# Mutating a minibinder against a DUF3347 domain protein

Our target is a DUF3347 domain-containing protein from Acidobacteriota.

Target sequence: MTSFRFTTIVAAFVLSAMSLPAAQEGTTAAQAFEHYEAVRTALAGDTLKEVDTHAKALTPLAEELAGPAARKAGEQLASAKDIEAARLQFGTLSEALVPKFMEADLPGVKGFMCEMKKKPWVQQGEKVENPYYGKSMATCGTPMKAAK

Starting binder: NMNMKEIIIMMIIILMKQIIKQIKMIIKVQRRMELMKENEQEAREKGEPEEKQRELREINRKTMRQSQQQLRALKLQIIIKLILIILLIEELMQ

Predicted starting complex, target first:
Amino acid sequence: MTSFRFTTIVAAFVLSAMSLPAAQEGTTAAQAFEHYEAVRTALAGDTLKEVDTHAKALTPLAEELAGPAARKAGEQLASAKDIEAARLQFGTLSEALVPKFMEADLPGVKGFMCEMKKKPWVQQGEKVENPYYGKSMATCGTPMKAAK
Amino acid sequence: NMNMKEIIIMMIIILMKQIIKQIKMIIKVQRRMELMKENEQEAREKGEPEEKQRELREINRKTMRQSQQQLRALKLQIIIKLILIILLIEELMQ
């Protein structure tokens, strides 16, 4: 009687404890990555198309993940008037966000370092498409280790 | 090594720490939703093209739905943990 009730409570406790803190932060990172990847893809393709809209959507999530400096970089990315200004702010934003994306261990998301710019990024998949140089040096990128 | 009461107390402490983390997450999600609304209002006040305003609303709508689902899940999980704490306190009181 007490043993059955206590066993049931322990089972519920274990189930409750197994699922929660990492999954919830991973949900925020996954939402942010959708917009981040859209911006990265545009910059890798040498275009600002929809970058401002995705950067605006990314900004609240960036603050949640990495604080006020990430929010400011997102706002400046959204306001960028040319692609080089956008790439500068994307690099600043990436320095703050890449550790968070790597910690979230999102499926198929890989980290890279642009050795010439000394800026990291993450992307979906292993086909390197560098956002800092775009098509001029699309394959320039060194794989980064997964976060622990 | 540990007796039954010590185990129960440890379980209560773990649940309380998890609830605190989930409350902090609720606050972050609420701030996210506030900032999204502010961004939409700013776009209207600056007179951005209607197409850009629509794009922003559509992108934010998906994140808003996901955020509301996240809030509901966090609240339900906190309620379940509060119930478990009550049940564990009842075991401790015996």

Every structure and every change in binding here is a computational prediction, unconfirmed by measurement.

## K28L

We begin in the binder's first helix, where K28 leans against the target's E64. Per the model, K28L probably leaves recognition of the target intact, so the starting design remains the running best. Leucine touches the same glutamate, which suggests that the lysine's charge contributes little.

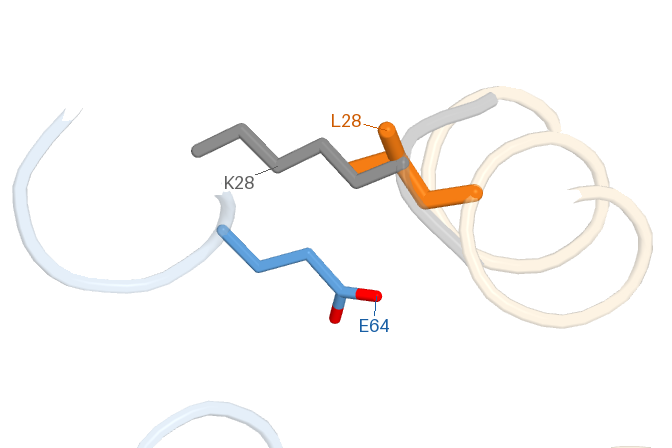
K28L beside the target's E64, with the old side chain in gray, the new one in orange and target residues in blue. Dashes in these pictures mark polar contacts in a single prediction; the description keeps to bonds found in a majority of the models.

## M25T

Nearby, the binder's M25 rests on the target's E25. The modeled complex suggests that M25T does not change binding, and we keep methionine. The shorter threonine makes no lasting contact, so the touch on E25 appears dispensable for now.

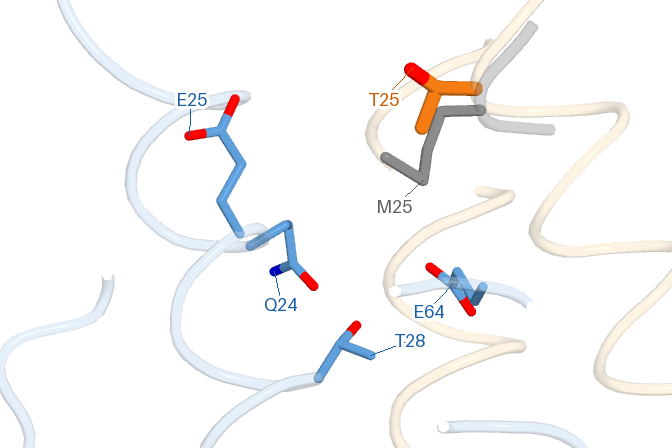
M25T with the target's Q24, E25, T28 and E64.

## L15M/K62R/L84F

The binder's L15 lies against the target's F13. In the second helix, K62 forms a salt bridge with target E34, and L84 covers target A12. Versus the running best, this variant is predicted to be the weaker binder, and we drop it.

The new residues all keep their partners, but the binder's E91 no longer nestles against target R5 and F6. Perhaps the bulky phenylalanine displaces that end of the helix, though we cannot single out a mutation.

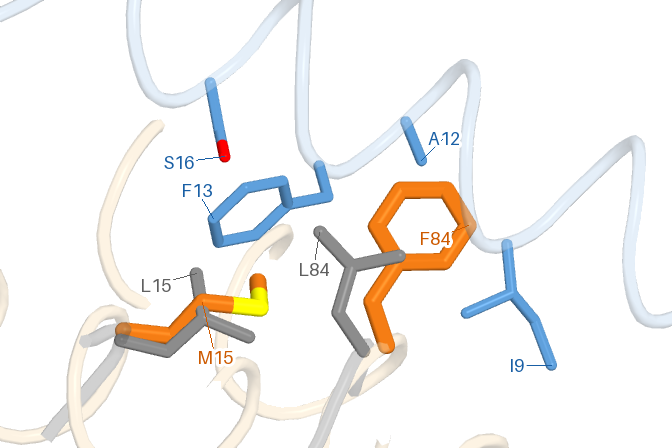
L84F and L15M with the target's I9, A12, F13 and S16.

## M4F/M25L/L84T

Here the binder's M4 touches target F6, M25 touches target E25, and L84 touches target A12. It seems that this trio, placed in the running best, is unfavorable to predicted binding, so it is set aside.

F4 stays on F6, L25 moves to target Q24, and T84 adds a hydrogen bond to target S16. Meanwhile, the binder's I8, M11 and L87 lose hold of target F6, V10 and I9, respectively. New polar contacts may not repay that lost hydrophobic packing.

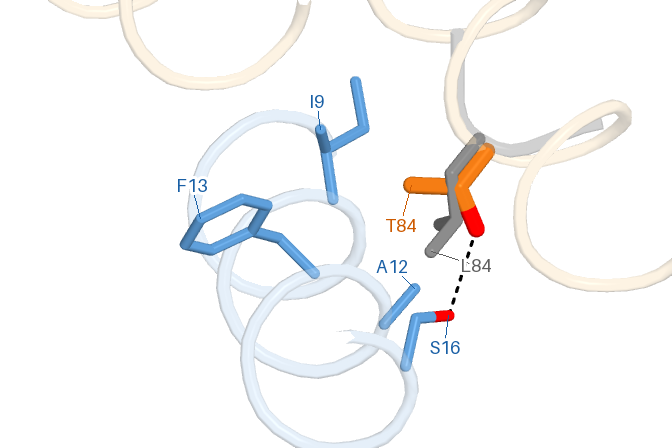
L84T with the target's I9, A12, F13 and S16.

## Q22L/T63S

The binder's Q22 has no regular partner, and T63 only grazes the target's Q31 and H35. Predicted affinity for the Q22L/T63S variant goes up, and it becomes the running best.

Neither new side chain gains a contact. Elsewhere, the hydrogen bond to target T28 passes from the binder's R32 to its Q70, and R32 settles against target P60. The helices may be sitting differently, but the contacts offer no clear explanation.

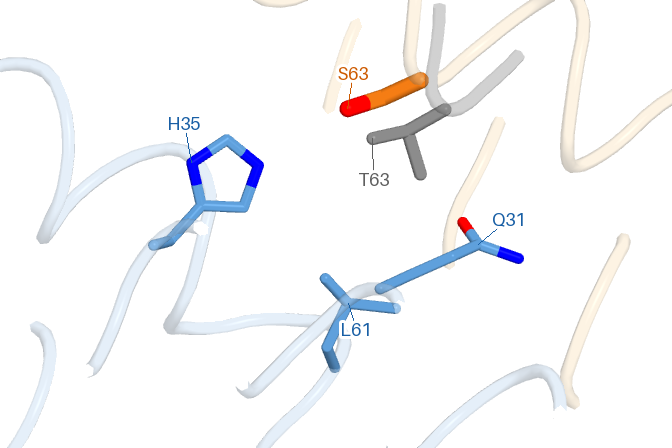
T63S with the target's Q31, H35 and L61.

## K28M/L74R/E90Y

The binder's K28 touches target E64, L74 rests on target Q24, and E90 forms a salt bridge with target R5. Per the model, this combination probably impairs recognition severely, and we discard it.

The complex cannot be placed reliably, so we have no new contacts to read. Losing the salt bridge or crowding a charged arginine against Q24 could each be responsible.

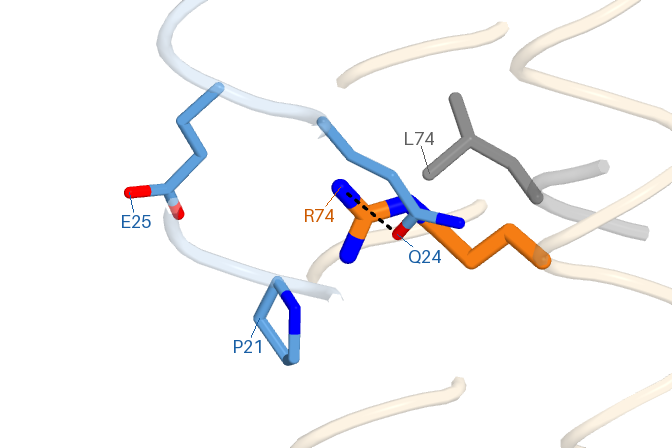
L74R with the target's P21, Q24 and E25.

## I14K/R32F/E91F

The binder's I14 lies on target F13. R32 hydrogen-bonds to target Q31, lies across P60 and L61, and pairs with E64. The binder's E91 touches target F6 and pairs with R5. The modeled complex suggests that these mutations greatly loosen binding, so none is kept.

Again, no trustworthy arrangement emerges. Phenylalanine cannot replace either salt bridge, and lysine brings charge to a hydrophobic patch, so every mutation is a plausible culprit.

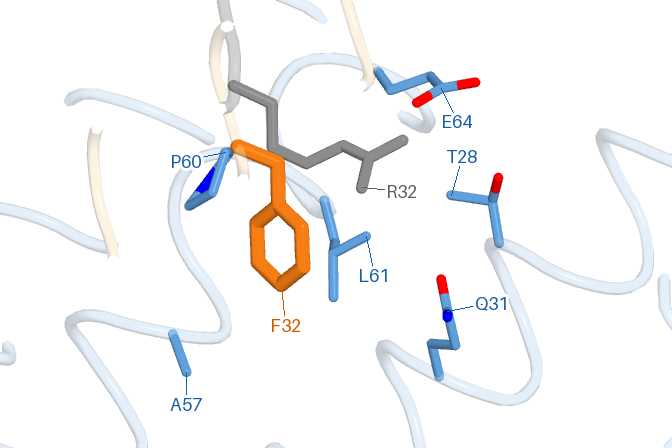
R32F with the target's T28, Q31, A57, P60, L61 and E64.

## L76A

L76, in the binder's second helix, has no consistent contact with the target. Versus the running best, L76A is predicted to be an equally good binder, and leucine stays. Alanine makes no contact either, and it suits a helix, which probably explains the tolerance.

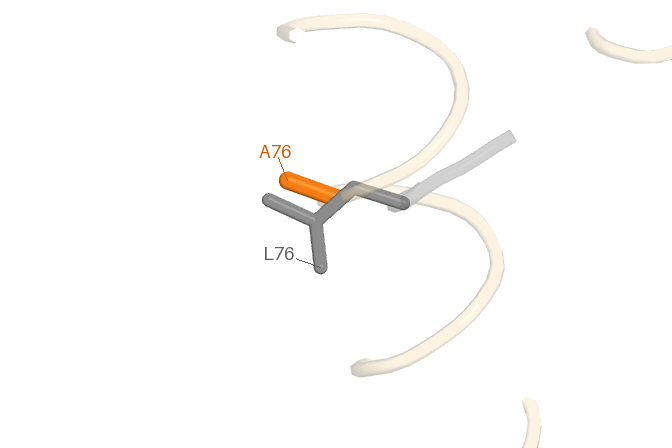
L76A, with no target residue close enough to draw.

## I27K

I27, in the binder's first helix, also sits away from the target. It seems that I27K is inconsequential for predicted binding, so the running best stands. Lysine finds no partner, and its charge can presumably remain in water.

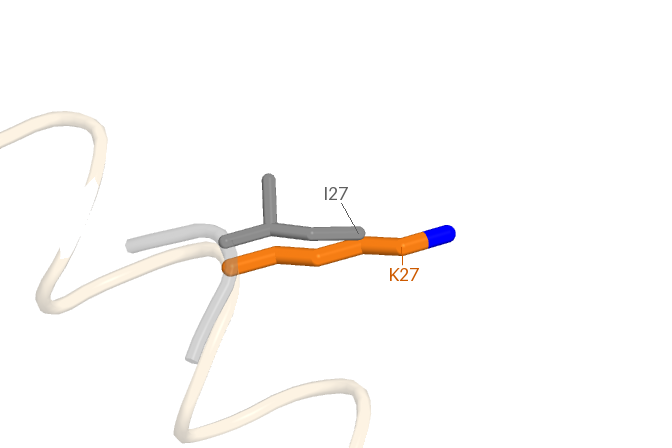
I27K, with no target residue near enough to show.

## S63T

Now we restore threonine at binder position 63, where serine just brushes target Q31 and H35. Predicted affinity for the S63T variant stays the same, and we continue with serine.

Threonine is equally peripheral, although the binder's R32 regains its hydrogen bond to target T28. This reversal hints that the earlier gain owed more to Q22L than to T63S.

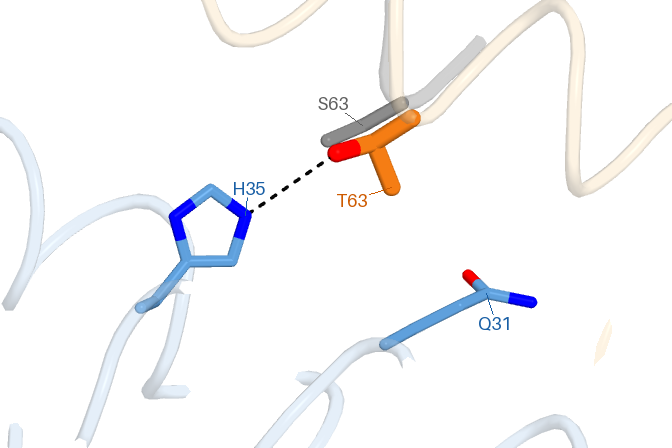
S63T with the target's Q31 and H35.

## I59V

The binder's I59 sits against the target's T53 and H54. Per the model, I59V probably enhances recognition, and we carry it forward.

Valine keeps both partners with one carbon fewer. The smaller side chain may let the helix sit more comfortably, but the contacts themselves do not reveal why it helps.

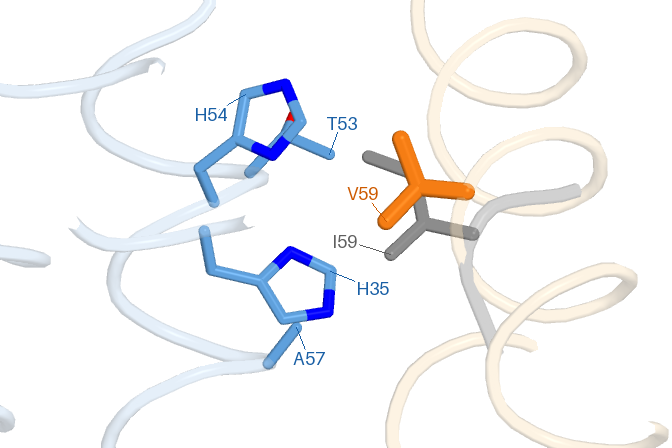
I59V with the target's H35, T53, H54 and A57.

## M11I

Back in the first helix, the binder's M11 spans target V10 and F13. The modeled complex suggests that M11I loosens binding, so methionine stays.

Isoleucine keeps F13 but loses V10, while the binder's L84 picks up F13. Branching next to the backbone may fit this hydrophobic surface less well than a side chain that extends before it branches, or never branches.

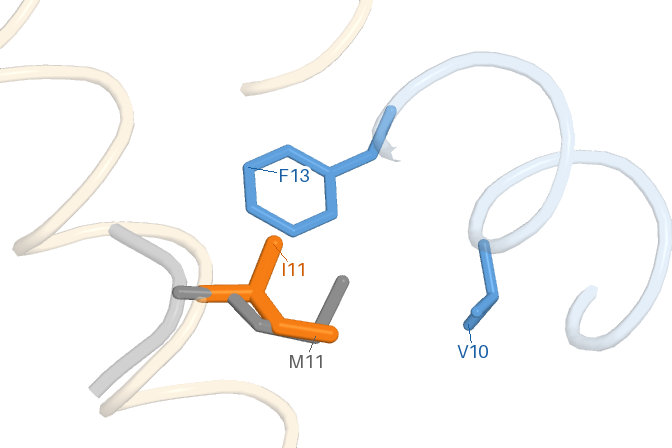
M11I with the target's V10 and F13.

## M11K/E55I

We pair another mutation of M11, which covers target V10 and F13, with one at the binder's E55. That glutamate hydrogen-bonds to target T53, despite lying near the target's acidic E50 and D52. Versus the running best, this variant is predicted to be much weaker, and we leave it behind.

K11 still reaches V10 and F13, but brings a charge to them. I55 touches only E50, giving up the hydrogen bond, and the binder's L87 and E91 lose their polar links to target R5. Any relief from charge repulsion is apparently outweighed, though either mutation could be to blame.

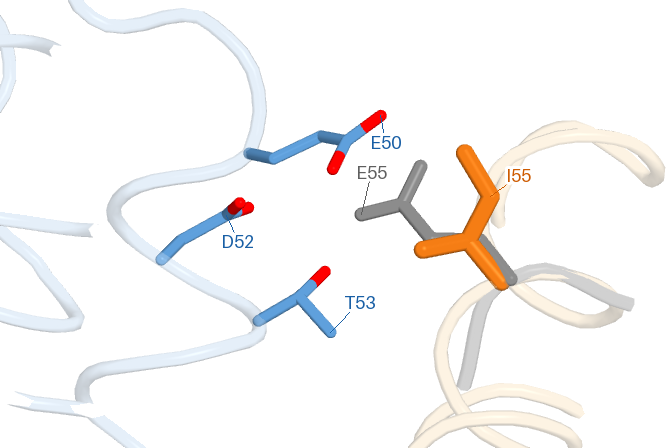
E55I with the target's E50, D52 and T53.

## K28L

The binder's K28 still leans on target E64, but the running best now carries Q22L/I59V/T63S. It seems that K28L, in this setting, is favorable to predicted binding, and we adopt it.

Leucine again touches E64, and the binder's Q18 gains contact with target L20. Perhaps leucine steadies the helix in a slightly different position. Notice that the same mutation was neutral in the starting design, so its effect appears to depend on the rest of the sequence.

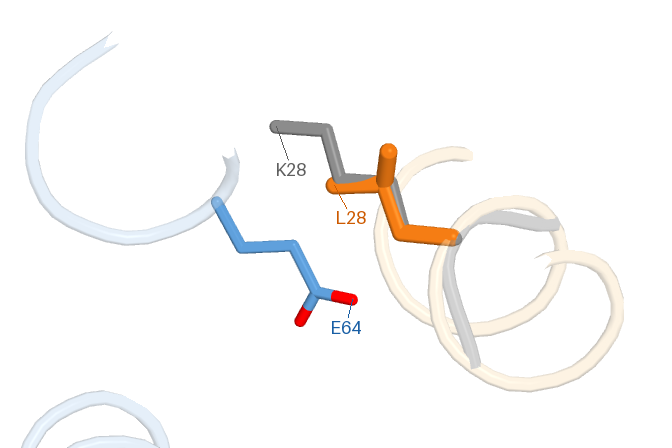
K28L with the target's E64.

## M11L/L15Q/S63L

The binder's M11 covers target V10 and F13, L15 also touches F13, and S63 now hydrogen-bonds to target H35. Predicted affinity for this variant goes up, making it the running best.

L11 moves to target A12, and Q15 hydrogen-bonds to target S16, so both leave F13. L63 trades its hydrogen bond for contact with target A57 and L61, a nonpolar patch that neither serine nor threonine reaches. The binder's Q70 also gains a hydrogen bond to the backbone of target Q24. Filling that patch is an attractive explanation, but no variant separates these mutations.

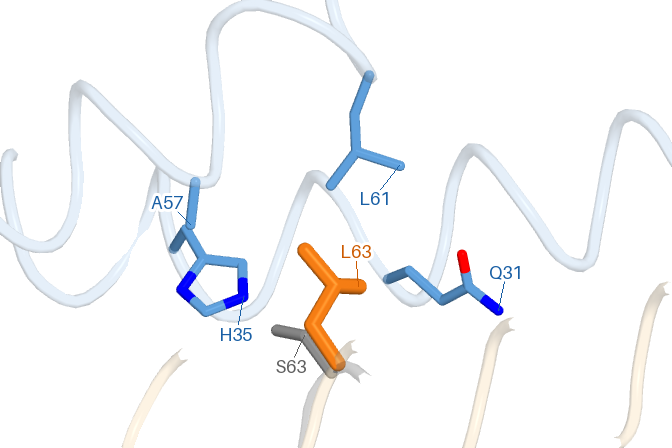
S63L with the target's Q31, H35, A57 and L61.

## L74F

The binder's L74 rests on the target's Q24. Per the model, L74F probably impairs recognition, and we keep leucine.

Phenylalanine still touches Q24, but the binder's Q70 and Q77 lose their contacts with that residue, and M25 loses target E25. The ring may be too bulky and push its neighbors away. That would also fit the earlier variant containing the long arginine here.

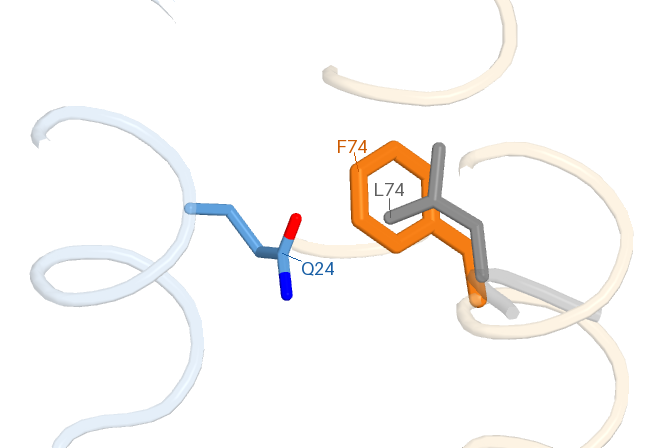
L74F with the target's Q24.

## Q70E/L87W

The binder's Q70 touches target T27 and hydrogen-bonds to T28, Q31 and the backbone of Q24. L87 only skims target T8. The modeled complex suggests that Q70E/L87W loosens binding sharply, so we drop it.

E70 keeps T27 and bonds to Q24 and Q31, but loses T28 and the backbone link. This is reasonable chemistry, since glutamate, unlike glutamine, cannot donate a hydrogen bond from its charged side chain. W87 presses against T8 and might also act as a wedge, so we cannot apportion the loss.

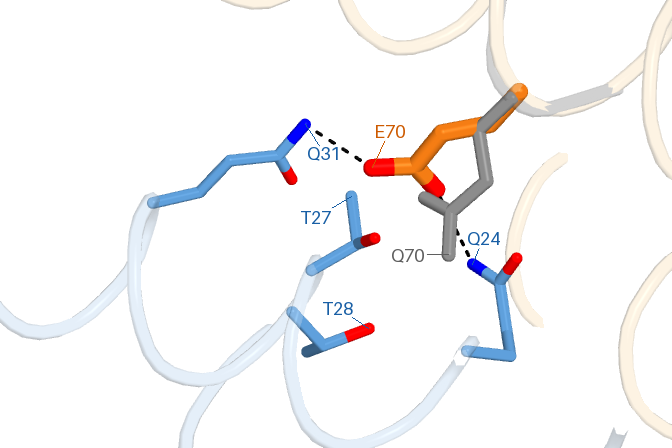
Q70E with the target's Q24, T27, T28 and Q31.

## What the predictions favor

The overall best design carries M11L/L15Q/Q22L/K28L/I59V/T63L. It is predicted to bind far better than the start, with a confidently modeled interface.

Final binder: NMNMKEIIIMLIIIQMKQIIKLIKMIILVQRRMELMKENEQEAREKGEPEEKQRELREVNRKLMRQSQQQLRALKLQIIIKLILIILLIEELMQ

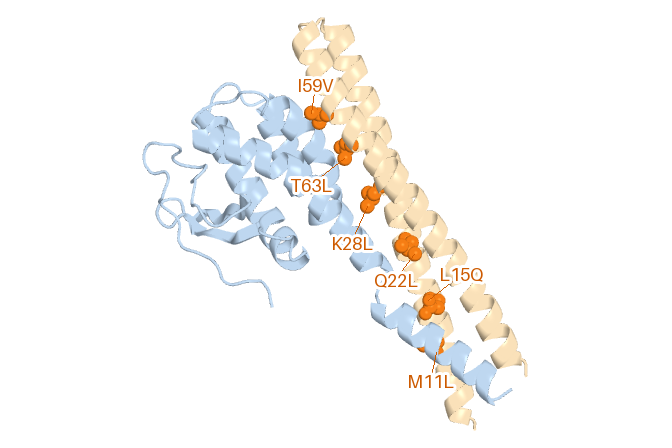
The final complex, with the target in pale blue, the binder in pale orange and side chains that differ from the start as orange spheres.

Against this target, the predictions favor modest aliphatic side chains at the packing sites. The binder has valine at 59 against target T53 and leucine at 74 against Q24, both supported by single mutations. Leucine at 28, against target E64, helps in the later setting. Leucines at 63, on target A57 and L61, at 22, on P21, and at 11, on A12, arrive in favorable combinations.

Polar partners complete the modeled interface, although none is tested alone. The binder's R32, K62 and E91 pair with target E64, E34 and R5. Its Q15 and E55 hydrogen-bond to target S16 and T53, and Q70 links target Q24, T28 and Q31.

The predictions argue against isoleucine at binder position 11 and phenylalanine at 74. More tentatively, they disfavor charge at 11, 14, 70 or 74, and aromatic rings at 32, 84, 87, 90 or 91. Binder positions 27 and 76, away from the target, appear to tolerate change.